Researcher: The binder covers a mostly helical surface of a flagellar system protein from Pseudomonadota. It is a 69-residue minibinder.

Target: MYTLNNELENLLTNVVNQAQQGGKVMLDSVPVDPNMLNQFQSTMPQVKEQMKAAGKDPVLLMPPQLRPLLARYARLFAPGLHVLSYNEVPDELELKIMGALM

Starting binder: SSPRDRFLAAIAINVATYKRLKREKGDELAEDLRAFKNFIRSSGIVVAKRLGIDVDEFLRIFQDMLDAN

Computed backbone of the complex, before any changes:
């Protein structure tokens, strides 16, 4: 499985928290830096292909508050990359972290 | 290259991706594509202000990118 790079996770968490401080949570309207969107367009397919090359189902793990936002980008940029929060991983699935989305 | 050039290049790449996905999967991903377009605009406005780029100028460039063939 892949996780989010720590710096990326902190950045996205801050963006989501700032949107929530406005008293309104609409994750589809949360501003994301255009450079970050460009990064997702290349890095999400790379994660999918690297996991497939290792014979693994492509899975990206993250905290629950980020899942709706990143699931949207995965549907757009990397169809077939499964986006899960940590609490959605089945107990019988062995967790092995292969890397981090940069 | 200048910060303005890098910014507009990032916008152009996102708009090109949006237009390609709209052609390919517009019916299937309609809500996701609307949200993606809104993110490009909203993030573009925020970054344009930080760079001292006039917001009305940015919005014209953004719309021109959307309208281009």
């Amino acid at each position: 499985m892949y996780t989010l790079n720590n710096e990326l996770e902190n950045l996205l968490t801050n963006v989501v928290n700032q949107a929530q401080q406005g008293g309104k949570v609409m994750l589809d309207s949360v501003p994301v830096d255009p450079n970050m969107l460009n990064q997702f367009q290349s890095t999400m397919p790379q994660v999918k292909e690297q996991m497939k090359a290792a014979g693994k189902d492509p899975v990206l793990l993250m905290p629950p508050q980020l899942r709706p936002l990143l699931a949207r980008y995965a549907r757009l940029f990397a169809p077939g990359l499964h986006v899960l929060s940590y609490n959605e991983v089945p107990d019988e699935l062995e967790l092995k972290i292969m890397g981090a989305l940069m | 290259s200048s910060p303005r050039d890098r910014f507009l290049a990032a916008i152009a790449i996102n708009v090109a991706t949006y237009k390609r996905l709209k052609r390919e999967k517009g019916d299937e991903l309609a809500e996701d594509l609307r949200a993606f377009k809104n993110f490009i605009r909203s993030s573009g406005i925020v970054v344009a202000k930080r760079l001292g780029i006039d917001v009305d100028e940015f919005l014209r460039i953004f719309q021109d990118m959307l309208d281009a063939n």

What does that surface offer?

Modeller: One stretch, L27 to Q41, includes a loop at V30 to V32 and mixes hydrophobic with polar side chains. Another places Y73, L76 and F77 beside the positively charged R72 and R75. The binder lays its first helix across both. All the structures and binding changes here come from computation, not measurement.

Researcher: What happens in the first round, with N14L and F39Q in the binder?

Modeller: Predicted affinity is much lower. In the starting design, N14 hydrogen bonds to the target's N38, Q41 and P34 backbone, while F39 rests on the target's V30. The variant has no reliable placement on the target, so I cannot describe new contacts or separate the two effects.

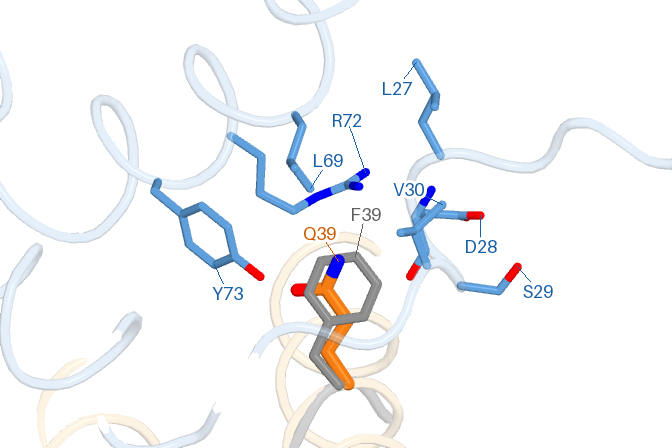
F39Q overlaid on the starting pose near target D28, V30 and Y73, with the old side chain gray, the new one orange and target residues blue. Each close-up shows one of several predicted models, with close polar atoms joined by dashes; a bond that most other predictions lack is treated as absent in the text.

Researcher: And D32E alone?

Modeller: That also lowers predicted affinity sharply. The binder's D32 forms salt bridges with the target's R72 and R75 and lies against L76. Glutamate keeps the charge but is a carbon longer, and no dependable binding mode emerges. I infer that the reach of the acid matters here.

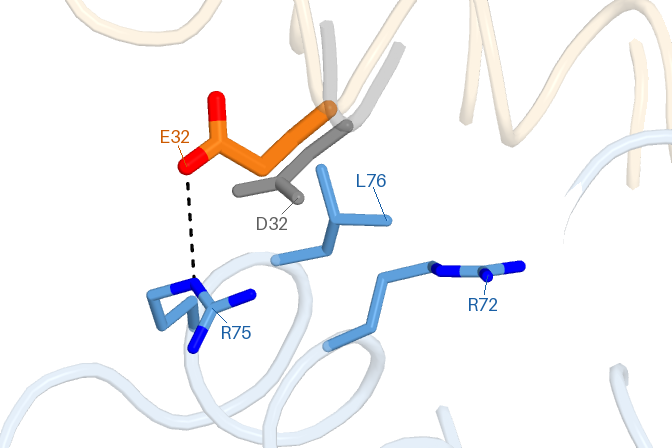
D32E beside target R72, R75 and L76.

Researcher: How does L29F fare with F36R?

Modeller: The pair has far lower predicted affinity, with no clear pose. The binder's L29 only grazes the target's R75 and L76, but F36 sits among L37, Y73, L76 and F77. Putting a charge in that hydrophobic patch is a plausible cause, though L29F may contribute.

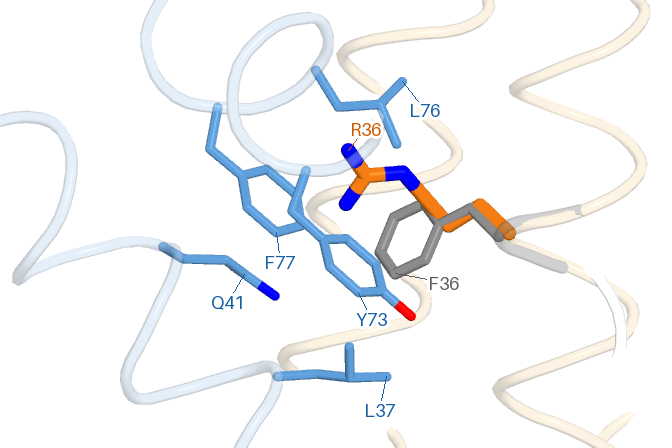
F36R overlaid on the starting pose, with target L37, Y73, L76 and F77.

Researcher: What about L21V with A35R?

Modeller: Predicted affinity is much lower, and the placement is uncertain. The binder's L21 covers the target's L76 and F77, which valine may be too short to reach. A35 fits against the target's D28 and R72, where arginine could crowd or repel R72. Either could be responsible.

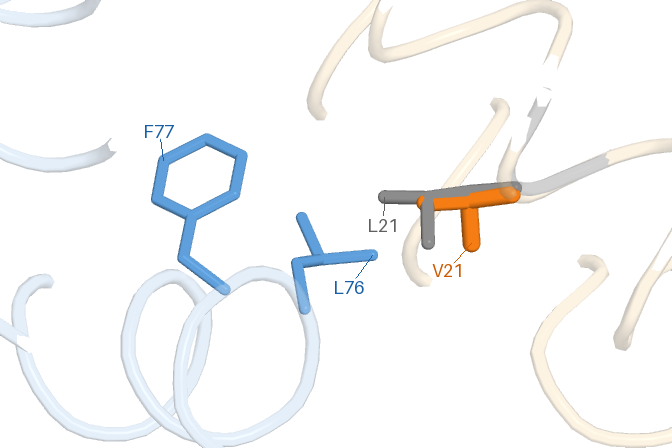
L21V overlaid on the starting pose, with target L76 and F77.

Researcher: Next are N14H and T17R.

Modeller: Together they give much lower predicted affinity. The binder's T17 hydrogen bonds to the target's Q41 and touches F77, and N14, a turn away, also bonds to Q41. Enlarging both may crowd that spot, but there is no trustworthy pose to show it.

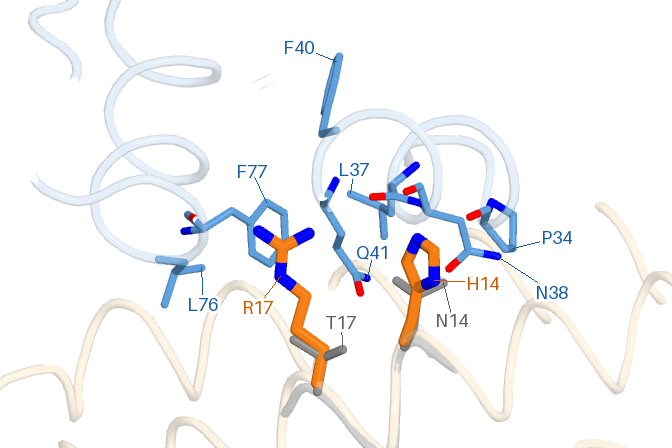
T17R and N14H overlaid on the starting pose, with target P34, N38, Q41 and F77.

Researcher: And L29E with S42V?

Modeller: Predicted affinity is far lower, again without a settled pose. The binder's L29 is marginal and S42 has no persistent partner, so the old contacts explain little. The starting sequence remains the best design so far.

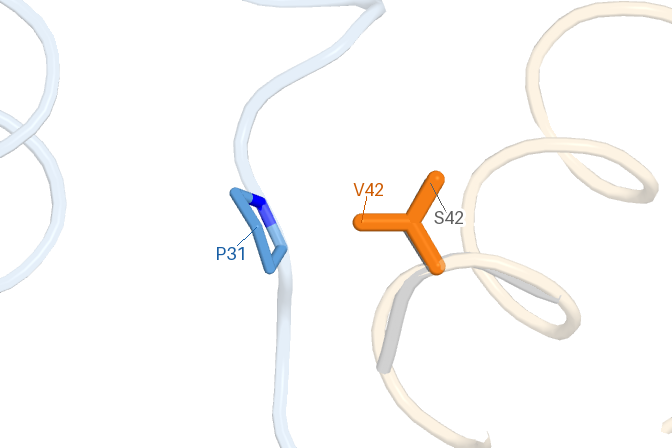
S42V overlaid on the starting pose, near target P31.

Researcher: What do I13N and F39Q do?

Modeller: They make predicted affinity much higher. Where I13 simply lay against the target's N38, N13 adds a hydrogen bond to it. Q39 replaces phenylalanine's contact on the target's V30 with hydrogen bonds to the V30 backbone and Y73, and nestles against D28, V32 and L37. Its own backbone bonds to that of D28. Nearby, the binder's N38 now bonds to the target's D28, and the binder's S42 meets the target's S29.

Amides can both donate and accept hydrogen bonds, which probably suits these polar groups. Neither substitution is isolated, so they share the credit, and both carry forward.

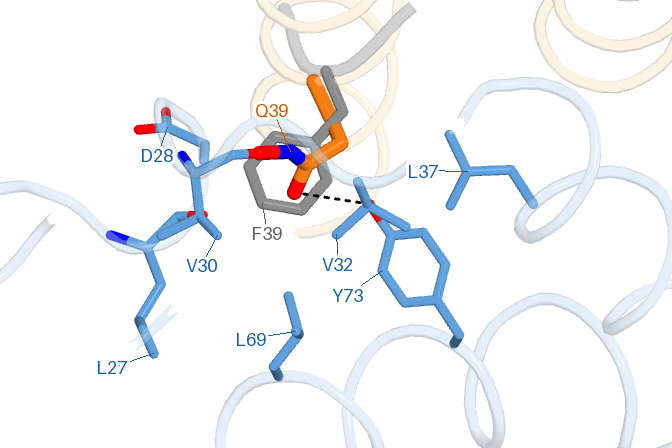
F39Q among target D28, V30, V32, L37 and Y73.

Researcher: On that new background, what does A10V do?

Modeller: Predicted affinity is lower. The backbone of the binder's A10 hydrogen bonds to the target's N38, whereas valine leans on P34 and N35 without that bond. The binder's Q39 also gains a bond to the target's L27 backbone and loses touch with L37. A branched side chain may prevent the close approach that alanine allows, so A10 stays.

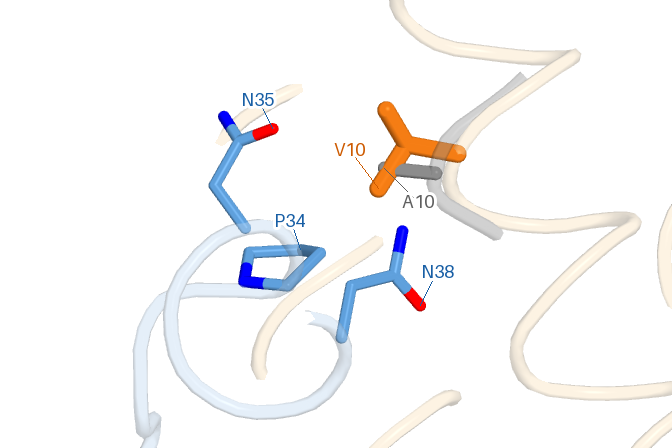
A10V beside target P34, N35 and N38.

Researcher: And S43Y?

Modeller: Here predicted affinity is much lower. The binder's S43 fits against the target's P31 and P34 and hydrogen bonds to the V32 backbone. Tyrosine spreads over P31 to P34 but gives up that bond. The backbone bonds from the binder's A10 to target N38 and from Q39 to target D28 disappear too. Although the binder's F36 gains contact with target L37, the large ring seems to disturb how the helix sits.

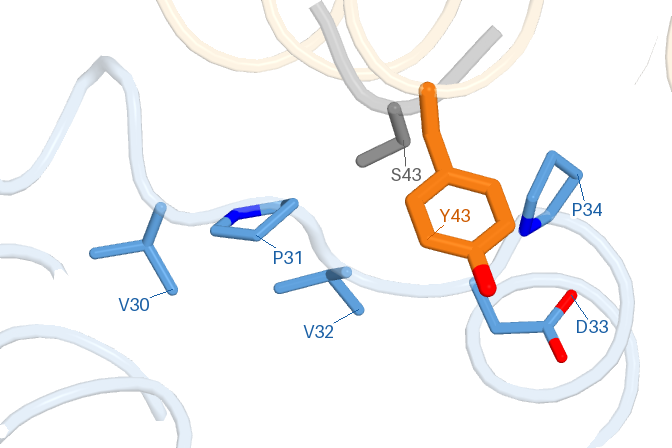
S43Y against target P31, V32, D33 and P34.

Researcher: What about Q63E, in the binder's second helix?

Modeller: Predicted affinity is higher. Neither glutamine nor glutamate makes lasting contact with the target, so the interface does not explain it. An effect on overall charge or helix stability is only a guess. E63 joins N13 and Q39 in the best design so far.

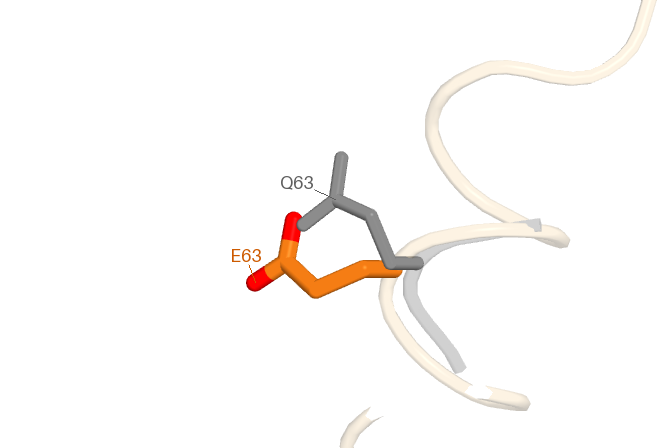
Q63E, with no target residue close enough to draw.

Researcher: How does S42W fare?

Modeller: It leaves predicted affinity far lower. Tryptophan touches the target's S29, as serine does, but finds no new partner, and the binder's Q39 loses its packing against target D28. The bulky ring may disrupt the fit a turn away. Serine is retained.

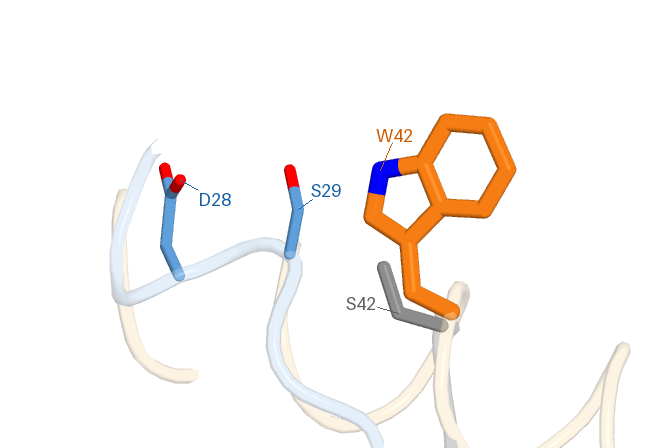
S42W next to target D28 and S29.

Researcher: And T17Y with F36V?

Modeller: Predicted affinity is much lower, and the binder adopts another pose. Its T17 sat at the target's Q41 and F77, but Y17 lies against M26, D28 and P68, hydrogen bonding to D28. F36 covered the target's Y73, L76 and F77, while V36 just brushes R75. Both positions leave their original partners, and I cannot say which substitution drives the move.

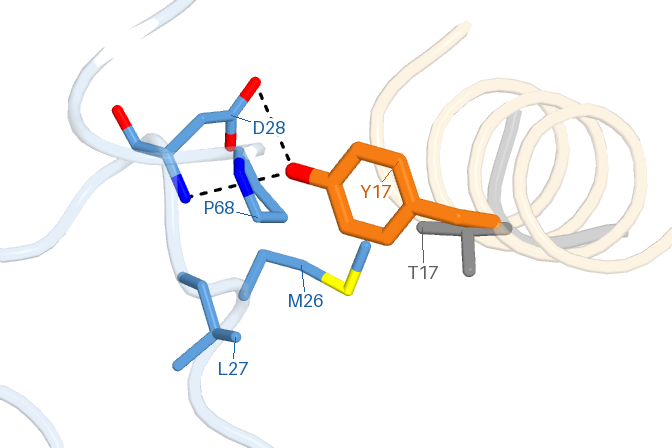
T17Y near target M26, D28 and P68, with the earlier binder overlaid on the variant's pose.

Researcher: What does N14L do by itself?

Modeller: It yields higher predicted affinity. The binder's N14 gives up hydrogen bonds to the target's Q41 and P34 backbone, and leucine settles against P34, L37 and N38. Covering that partly hydrophobic surface apparently outweighs the lost bonds. Elsewhere, the binder's Q39 gains a bond to the target's L27 backbone and loses contact with V32 and L37, while A10 leaves P34.

L14 carries forward. The first round paired N14L with F39Q and gave the opposite result, but lacked N13 and E63, so the surrounding sequence evidently matters.

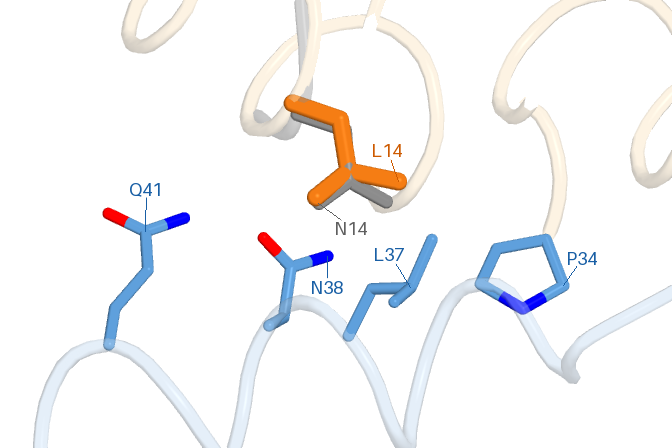
N14L among target P34, L37, N38 and Q41.

Researcher: And D56E, in the second helix?

Modeller: Predicted affinity is essentially unchanged. Neither acid engages the target consistently, and the charge is conserved. The binder's T17 picks up contact with target F77, without evident benefit. The best design so far keeps D56.

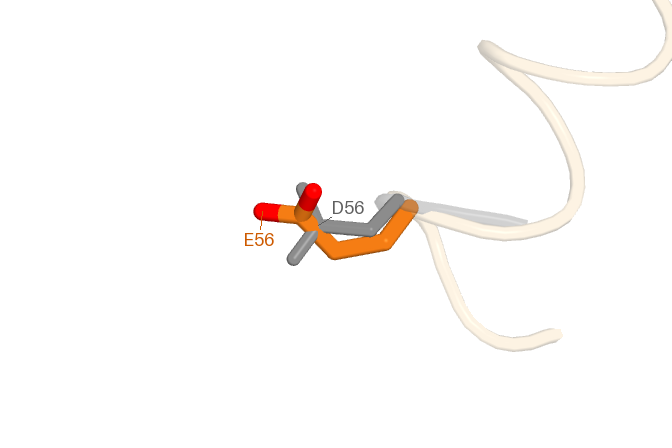
D56E, with no target residue within drawing range.

Researcher: What happens with N13R and L14N?

Modeller: Predicted affinity is lower for this pair. The binder's R13 still hydrogen bonds to the target's N38 but no longer nestles against it. N14 bonds to the target's N38, Q41 and P34 backbone in place of leucine's packing, and the binder's Q39 regains contact with target V32 and L37. Undoing N14L probably accounts for some of the decline, leaving arginine's share unknown.

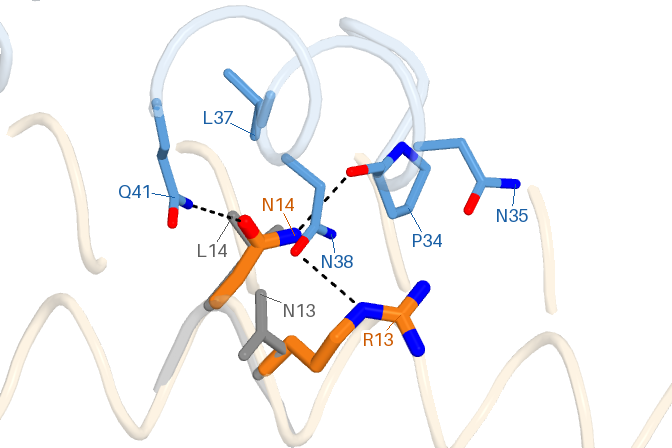
L14N and N13R near target P34, L37, N38 and Q41.

Researcher: What about L14F?

Modeller: Phenylalanine makes predicted affinity far lower. The leucine's fit against the target's P34, L37 and N38 gives way to an unresolved pose. Both side chains are hydrophobic, so the rigid ring is probably too large or awkwardly shaped for the space.

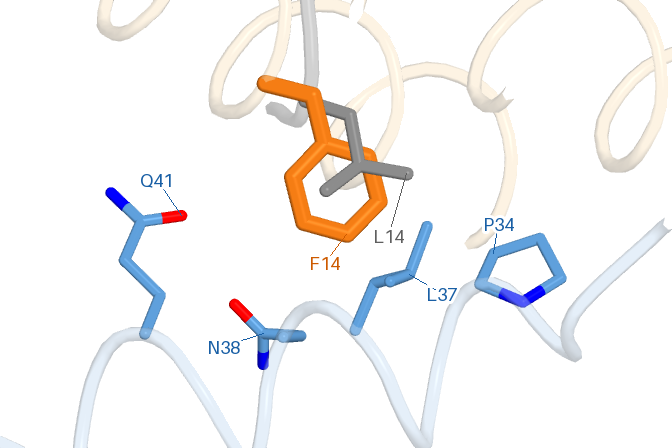
L14F with target P34, L37, N38 and Q41.

Researcher: And L14V?

Modeller: Predicted affinity is lower than with leucine. Valine touches the same target residues, and its backbone hydrogen bonds to target N38. The binder's T17 and Q39 gain contact with target F77 and V32 respectively, but its V47 loses target P34. Valine may fill the space less completely, and it is generally less comfortable in a helix. L14 stays.

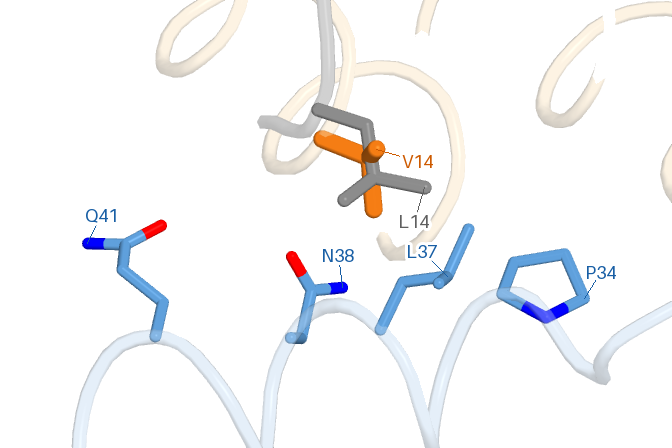
L14V with target P34, L37, N38 and Q41.

Researcher: How does F36H fare?

Modeller: The result is lower predicted affinity. Histidine keeps phenylalanine's contact with the target's Y73 and L76 but misses F77. The binder's D32 loses its salt bridge to target R72, and A35 leaves target D28, although Q39 gains a hydrogen bond to R72. A smaller, more polar ring seems a poorer match for this hydrophobic patch.

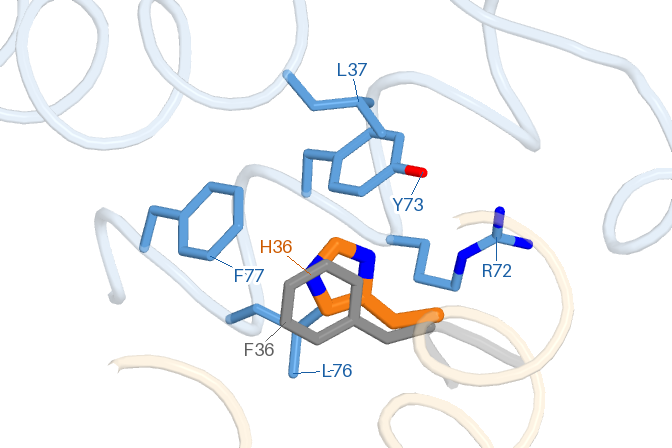
F36H near target R72, Y73, L76 and F77.

Researcher: Which design is best overall?

Modeller: The one carrying I13N, N14L, F39Q and Q63E. Its predicted affinity is much higher than that of the starting design, and its interface is modelled with confidence.

Final binder: SSPRDRFLAAIANLVATYKRLKREKGDELAEDLRAFKNQIRSSGIVVAKRLGIDVDEFLRIFEDMLDAN

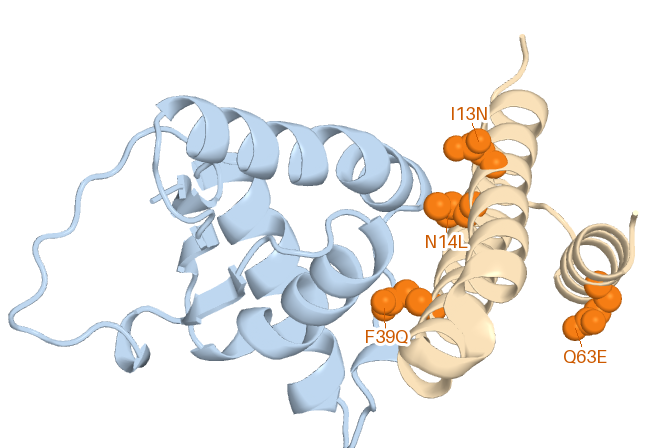
The final complex, with the target pale blue, the binder pale orange and side chains that differ from the start as orange spheres.

Researcher: So what does this target want from a binder?

Modeller: The predictions favor a helix with closely fitted hydrophobic side chains and well-placed polar ones. Phenylalanine at binder position 36 covers the target's Y73, L76 and F77, flanked by leucines at 21 and 33. Aspartate at 32 pairs with the target's R72 and R75. Leucine at 14 suits the target's P34 and L37 better than valine, phenylalanine or asparagine, at least with N13, Q39 and E63 present.

The favored amides at binder positions 13 and 39, supported as a pair, bond to the target's N38 and to Y73 and the backbone around D28, respectively. Threonine at 17 bonds to the target's Q41, though it is only ever changed alongside another residue. Glutamate at 63 is favored for reasons the contacts do not reveal.

The predictions argue against added bulk at binder positions 10, 42 and 43, where alanine and serine fit closely against the target. They also disfavor a longer acid at 32, a phenyl ring at 14 and a more polar ring at 36.